User: How does a nanobody grip a helical surface where exposed valine and isoleucine side chains sit beside charged glutamates? My target is a bacterial helix-turn-helix transcriptional regulator.

Target: MEKMNKEIREYDKDVQFEIGQRIQKMRLKNNMKSIELAVELGITKNQMSRIENGRANCTIPQLFIMSQIFDCSSDYLMFGRKDKQENTLSLAQREAILKLLERCI

Starting nanobody: EVQLVESGGGLVKPGGSLRLSCAASGFTLSDYRNFWFRQAPGKEREFVSAILPSGKTFYADSVKGRFTISRDNAKNSLYLQMNSLRAEDTAVYYCVTDLLPSGGMKRYWGQGTLVTVSS

Structure prediction before any mutation:
């Protein structure tokens, strides 16, 4: 059995653009105008536009905030990886979801 | 119970001023992001201004230089000073706070206060 060669993907403008597009997708899914997300992140509307259009990086703190606002995995925003589907949740994932649900009142 | 109660709306002539207030209860206002939104008849709600826990402020381009957001932490209250009012500022103004209890952001809205700018 041969594993595919593991190759570290370079962080380039295509990666930056893809991240920005996933951020924009989640913002629109949450019915947020660009300025509203910019406020949540503590940045200007122009910087928000640059992030979404792949002309600037978001920071780790901004990713942390967006994952909470959008209620999505940072892996989705960063890599486009969807979480394991509901039918294959791990024990750790179930515990994390339950903790998140306990905060929803 | 989280509550946001706006006051201070009314009828004002173009060029006039009004100060809107929002009393918050059930949470500490300064721990969260606080907003003013407005909705004119037949239009979507739009962002007006925001203040962060840090005190950093944001304004829509249409109100920058005329409106000032502020917060009084001792009174747990949010304010919007509106100067040089124009007819297009006529709207119901809402106090809004975004909380992150769990399972994502939850946005809380006040009942709104009507501002009418008319000669």
């Amino acid at each position: 059995m041969e594993k595919m060669n593991k190759e570290i993907r370079e962080y380039d403008k295509d990666v930056q653009f893809e991240i920005g597009q996933r951020i924009q997708k989640m913002r629109l899914k949450n019915n947020m105008k660009s300025i509203e997300l910019a406020v949540e992140l503590g940045i200007t509307k122009n910087q928000m536009s640059r992030i979404e259009n792949g002309r600037a990086n978001c920071t780790i703190p901004q990713l942390f905030i967006m994952s909470q606002i959008f209620d999505c995995s940072s892996d989705y925003l960063m890599f486009g990886r969807k979480d394991k589907q509901e039918n294959t949740l791990s024990l750790a994932q179930r515990e994390a979801i339950l903790k998140l649900l306990e905060r929803c009142i | 119970e989280v509550q946001l109660v706006e006051s201070g709306g009314g009828l004002v002539k173009p060029g006039g001023s009004l100060r809107l207030s929002c009393a918050a209860s059930g949470f500490t206002l300064s721990d969260y992001r606080n907003f003013w939104f407005r909705q004119a008849p037949g239009k979507e709600r739009e962002f007006v201004s925001a203040i962060l826990p840090s005190g950093k402020t944001f304004y829509a381009d249409s109100v920058k230089g005329r409106f000032t957001i502020s917060r009084d932490n001792a009174k747990n209250s949010l304010y919007l000073q509106m100067n040089s009012l124009r007819a297009e500022d006529t709207a119901v103004y809402y106090c809004v706070t975004d909380l992150l209890p769990s399972g994502g952001m939850k946005r809380y809205w006040g009942q709104g206060t009507l501002v009418t700018v008319s000669s």

Reply: It has to cover the nonpolar atoms while giving the charges partners. In the starting model, binder F35, F47, A50, L52 and F58 surround target V39, while binder R33 and R107 form salt bridges with target E40 and E36, respectively. Numbering runs sequentially along each chain, with no antibody scheme. All structures and outcomes here are computed, and none is confirmed by experiment.

User: Each replacement goes into the best binder so far, the parent. In CDR3, L100 touches target Q68 and I69, while S102 has no steady partner. Does L100T/S102H weaken binding?

Reply: Yes, predicted binding falls sharply, and no reliable pose emerges. The smaller, polar threonine may cover that patch poorly, but either replacement could be responsible.

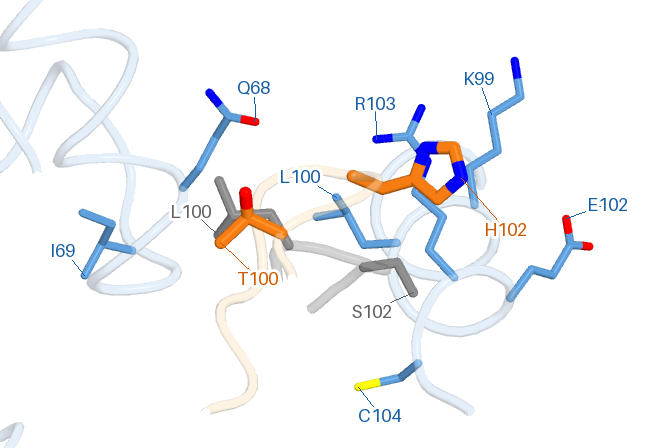
L100T/S102H overlaid on the parent's pose near target Q68 and I69, with old side chains gray, new ones orange and target residues blue. Dashes in these pictures mark polar contacts in a single prediction; some don't hold up in repeat predictions, and the text doesn't count them.

User: F58 in CDR2 rests on target V39, G42 and I43, and G104 in CDR3 grazes target Q68, I69 and D71. Is F58Y/G104R a tighter or looser binder than the parent?

Reply: Much looser, by prediction. With no dependable placement and two simultaneous changes, the cause stays open.

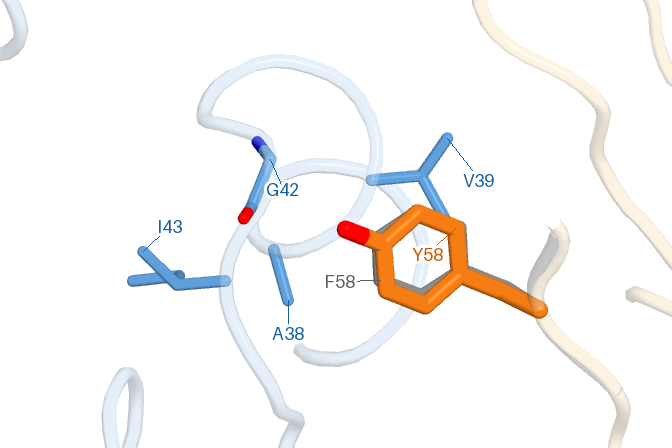
F58Y overlaid on the parent's pose beside target A38, V39, G42 and I43.

User: K56 in CDR2 hydrogen-bonds to the backbone of target G42. Would K56N bind better or worse?

Reply: Far worse in the model, which cannot settle on a pose. Asparagine is probably too short to reach that backbone.

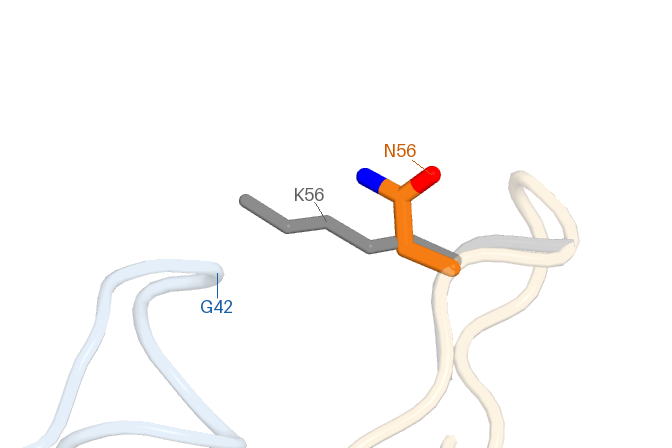
K56N beside target G42.

User: F35 in CDR1 lies against target V39. Does F35N weaken binding?

Reply: Yes, the computed loss is large. The new contacts are uncertain, but a small amide likely makes a poor cover for valine's methyl groups.

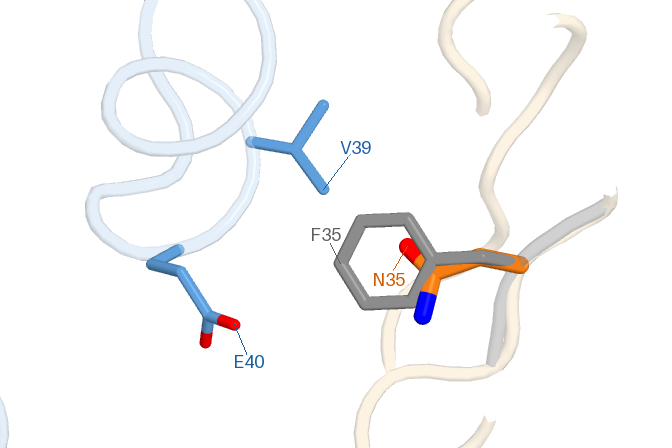
F35N overlaid on the parent's pose near target V39 and E40.

User: Is F58L, which removes the ring over target V39, G42 and I43, tighter or looser?

Reply: It is predicted to be much looser, with no trustworthy pose. Leucine is still nonpolar, so the ring's flat shape or reach seems to matter.

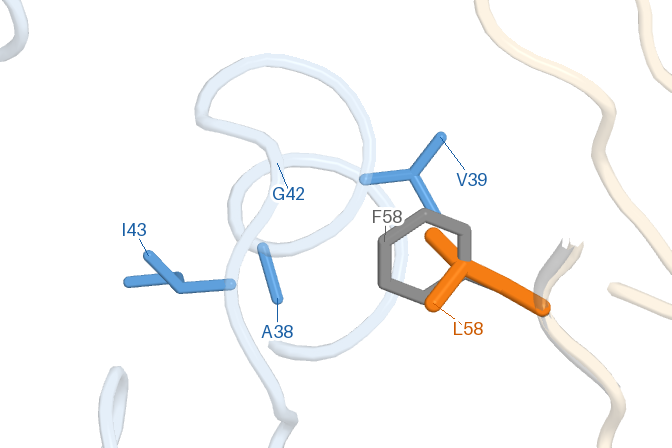
F58L overlaid on the parent's pose near target V39, G42 and I43.

User: L100 meets target Q68 and I69, which G104 only brushes. Would L100F/G104R bind better or worse?

Reply: Far worse, according to the model, and its placement is unclear. Both variants with G104R fare badly, suggesting the loop needs glycine's small size or flexibility, though neither isolates that replacement.

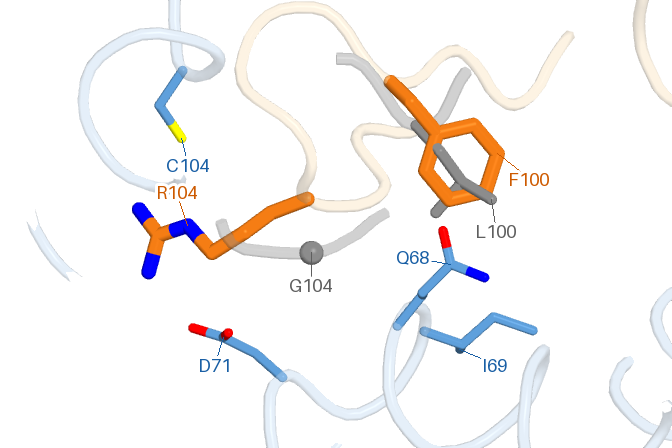
L100F/G104R overlaid on the parent's pose near target Q68, I69 and D71.

User: Does F58N, putting an amide where the ring covers target V39, G42 and I43, weaken binding?

Reply: Yes, expected binding drops steeply, leaving no clear pose. Asparagine presumably offers too little surface to replace the ring.

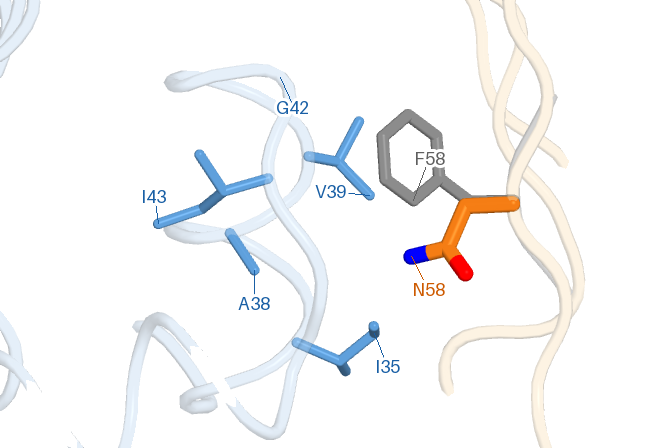
F58N overlaid on the parent's pose near target V39, G42 and I43.

User: F58K swaps that same ring for a charged chain. Tighter or looser?

Reply: Much looser in the prediction, with unresolved contacts. Lysine lacks a flat face, and its charge may be costly to bury beside target V39.

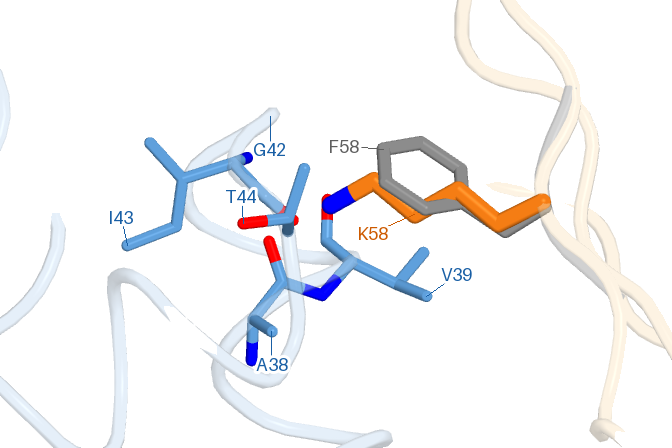
F58K overlaid on the parent's pose near target V39, I43 and T44.

User: Would F58Y alone, adding a hydroxyl to the ring on target V39, G42 and I43, bind better or worse?

Reply: Better, by prediction, and it becomes the parent. Tyrosine keeps those contacts, adds target A38, and hydrogen-bonds to the backbone of target A38 and I43. It likely gains by satisfying backbone groups while preserving aromatic packing. This also points to G104R as the problem in F58Y/G104R.

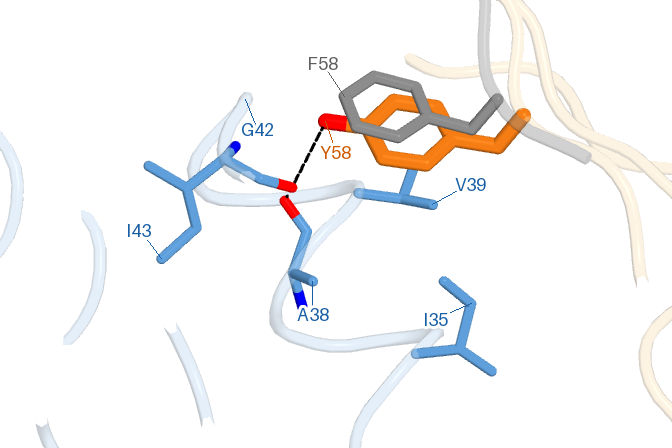
F58Y beside target A38, V39, G42 and I43.

User: In CDR3, G103 skims target D71, and R107 pairs with target E36. Does G103Y/R107H weaken binding?

Reply: Yes, severely in the model, with no credible pose. The shorter, mostly neutral histidine may lose the salt bridge, or tyrosine may distort the loop.

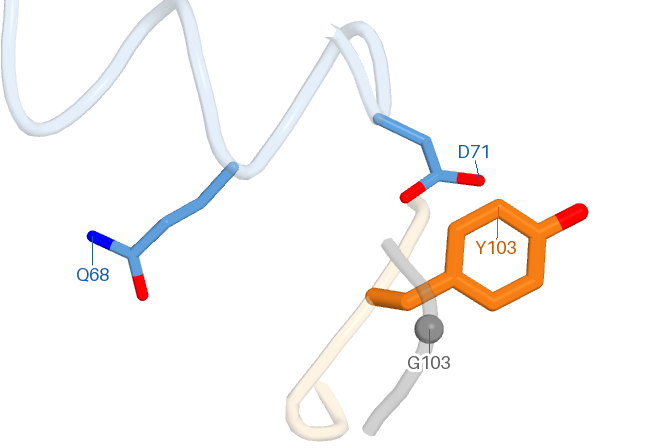
G103Y near target Q68 and D71.

User: Also in CDR3, D98 sits against target E40, a like charge. M105 touches target I69 and shares a backbone hydrogen bond with target Q68. Is D98S/M105F tighter or looser?

Reply: Tighter, as computed, so both replacements carry forward. S98 hydrogen-bonds to target E40, and F105 covers target E40 and I69. Binder F35 and F47 gain contact with target E40 and E36, respectively, while binder Y58 lets go of target A38 and G42. Relieved repulsion and added packing could both contribute.

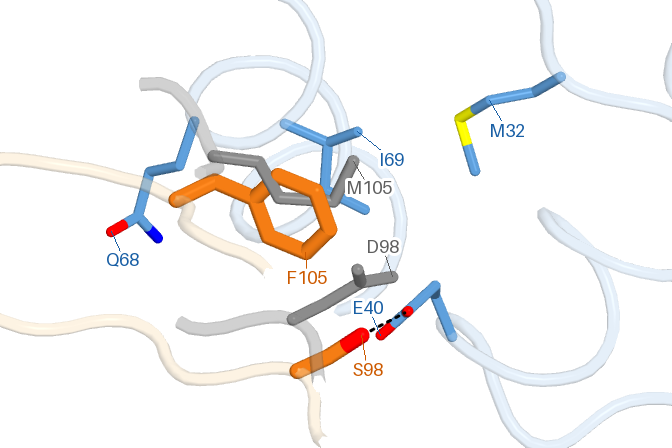
D98S/M105F near target M32, E40, Q68 and I69.

User: Y58 now contacts target V39 and hydrogen-bonds to target I43, and R107 still pairs with target E36. Would Y58V/R107N bind better or worse?

Reply: Far worse is the prediction, without a reliable pose. The ring, its hydroxyl and a positive charge disappear together, so the blame cannot be divided.

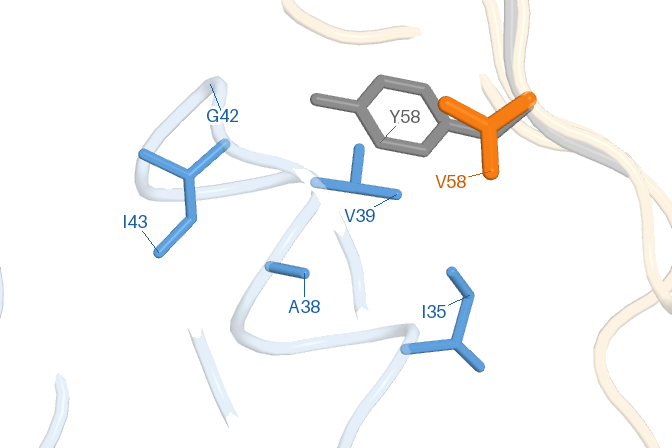
Y58V overlaid on the parent's pose near target V39 and I43.

User: L52 in CDR2 leans on target V39. Does L52Y weaken binding?

Reply: Yes, modelled binding is much weaker. No contacts can be trusted, but tyrosine may be too bulky for this edge of the cluster.

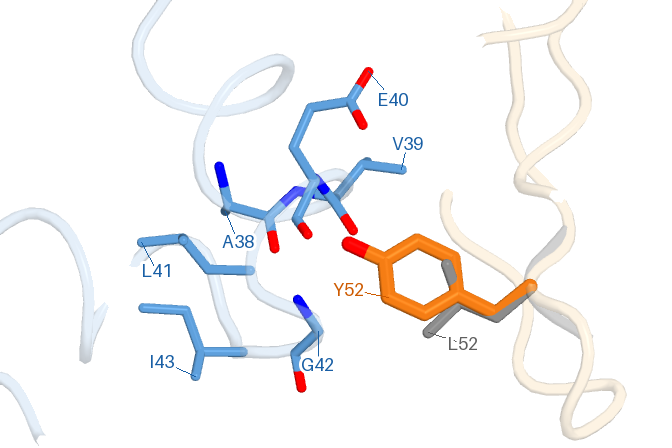
L52Y overlaid on the parent's pose near target V39, E40 and G42.

User: R33 in CDR1 forms a salt bridge with target E40, and Y58 holds target V39 and I43. Is R33H/Y58I tighter or looser?

Reply: It is expected to be much looser, and its position is uncertain. Isoleucine fits the pattern of poor nonaromatic residues at 58, though histidine may also forfeit the salt bridge.

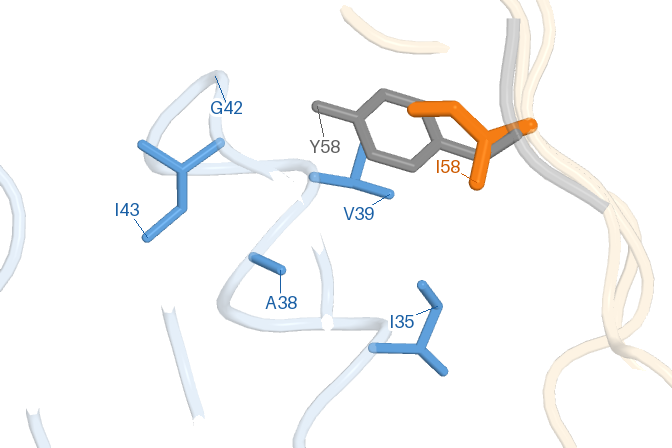
Y58I beside target V39, G42 and I43.

User: F35 touches target V39 and E40, and A50 in CDR2 touches the same valine. Would F35I/A50D bind better or worse?

Reply: Far worse in the model, which finds no convincing pose. Aspartate probably buries a charge near an already acidic helix, and losing the ring may add to the cost.

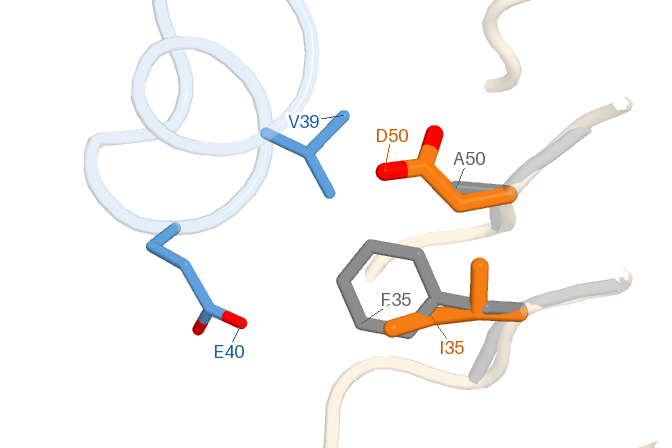
F35I/A50D overlaid on the parent's pose near target V39 and E40.

User: F105 lies on target E40 and I69. Does reverting it with F105M weaken binding?

Reply: Yes, predicted binding weakens. Methionine touches target M32, E40 and I69 and restores the backbone hydrogen bond to target Q68, so the contacts alone do not explain the loss. With S98 unchanged, this isolates a benefit from phenylalanine, perhaps its rigidity.

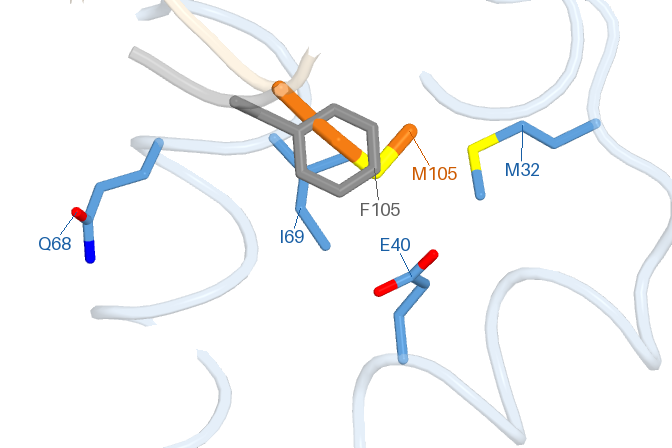
F105M near target M32, E40, Q68 and I69.

User: L52 contacts target V39, and L100 now contacts just target Q68. Is L52I/L100F tighter or looser?

Reply: Tighter, by prediction, making it the parent. I52 only grazes target V39 and G42, while F100 stays against target Q68. A broader ring may cover that glutamine better, but the contacts show no obvious gain, and neither replacement can take sole credit.

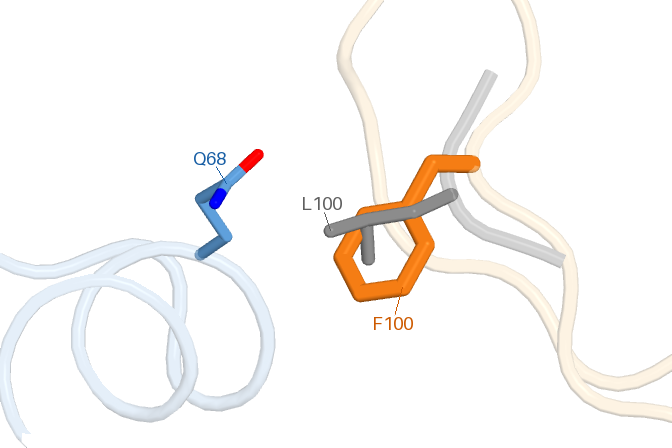
L100F beside target Q68.

User: Would Y58S, which keeps a hydroxyl but drops the ring against target V39 and I43, bind better or worse?

Reply: Far worse, as modelled, with no settled pose. Serine's hydroxyl likely falls short of the target backbone, and little side chain remains for packing.

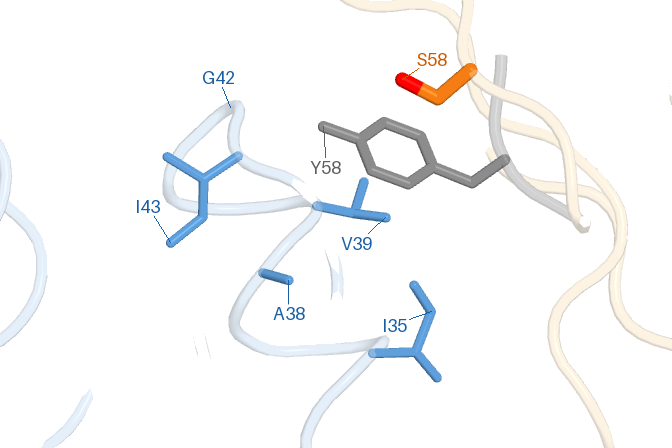
Y58S near target V39, G42 and I43.

User: G103 now has no steady contact, while R107 bridges target E36 and E40. Does G103S/R107S weaken binding?

Reply: Yes, computed binding is weaker. Neither serine makes a lasting contact. The lost salt bridges are the likeliest cause, although replacing glycine could also affect the loop.

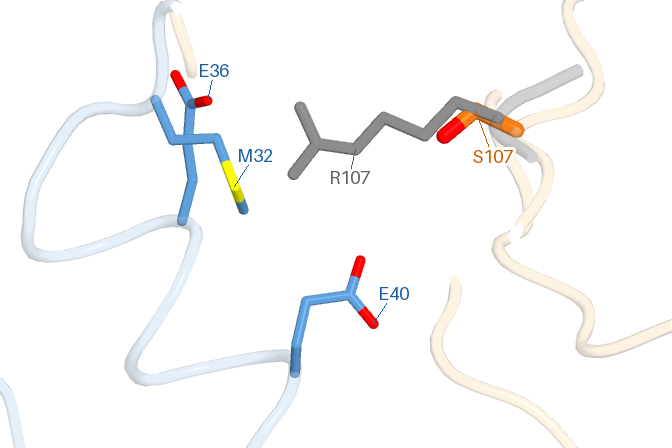
R107S near target M32, E36 and E40.

User: Which design comes out best overall?

Reply: The one carrying L52I/F58Y/D98S/L100F/M105F. It is predicted to bind far better than the starting nanobody, with a confidently modelled interface.

Its sequence: EVQLVESGGGLVKPGGSLRLSCAASGFTLSDYRNFWFRQAPGKEREFVSAIIPSGKTYYADSVKGRFTISRDNAKNSLYLQMNSLRAEDTAVYYCVTSLFPSGGFKRYWGQGTLVTVSS

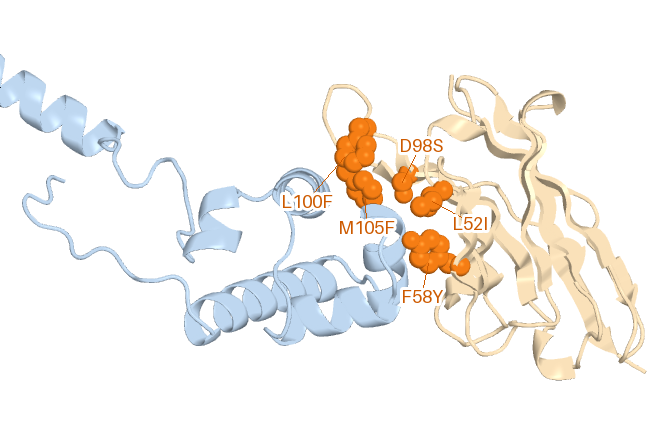
The final complex, with the target pale blue, the binder pale orange and the changed side chains as orange spheres.

User: What does this target want from a binder?

Reply: The predictions favor a nonpolar cup around target V39, built from binder F35, F47, a small A50 and Y58, with an aliphatic residue at 52. Tyrosine is the best residue tried at 58, apparently because it both packs and reaches the backbone of target I43.

For target E36 and E40, they favor arginines at binder 33 and 107 and a neutral hydrogen-bond donor at 98, though those positions change only in paired replacements. Framework F37 and F47 also cover target E36 but are never varied. Phenylalanine suits binder 105, against target E40 and I69, and is compatible with 100, against target Q68.

They argue against nonaromatic residues at binder 58, shortening K56, adding bulk at 52 or the CDR3 glycines, removing either interface arginine, and putting small polar or charged side chains into the cup.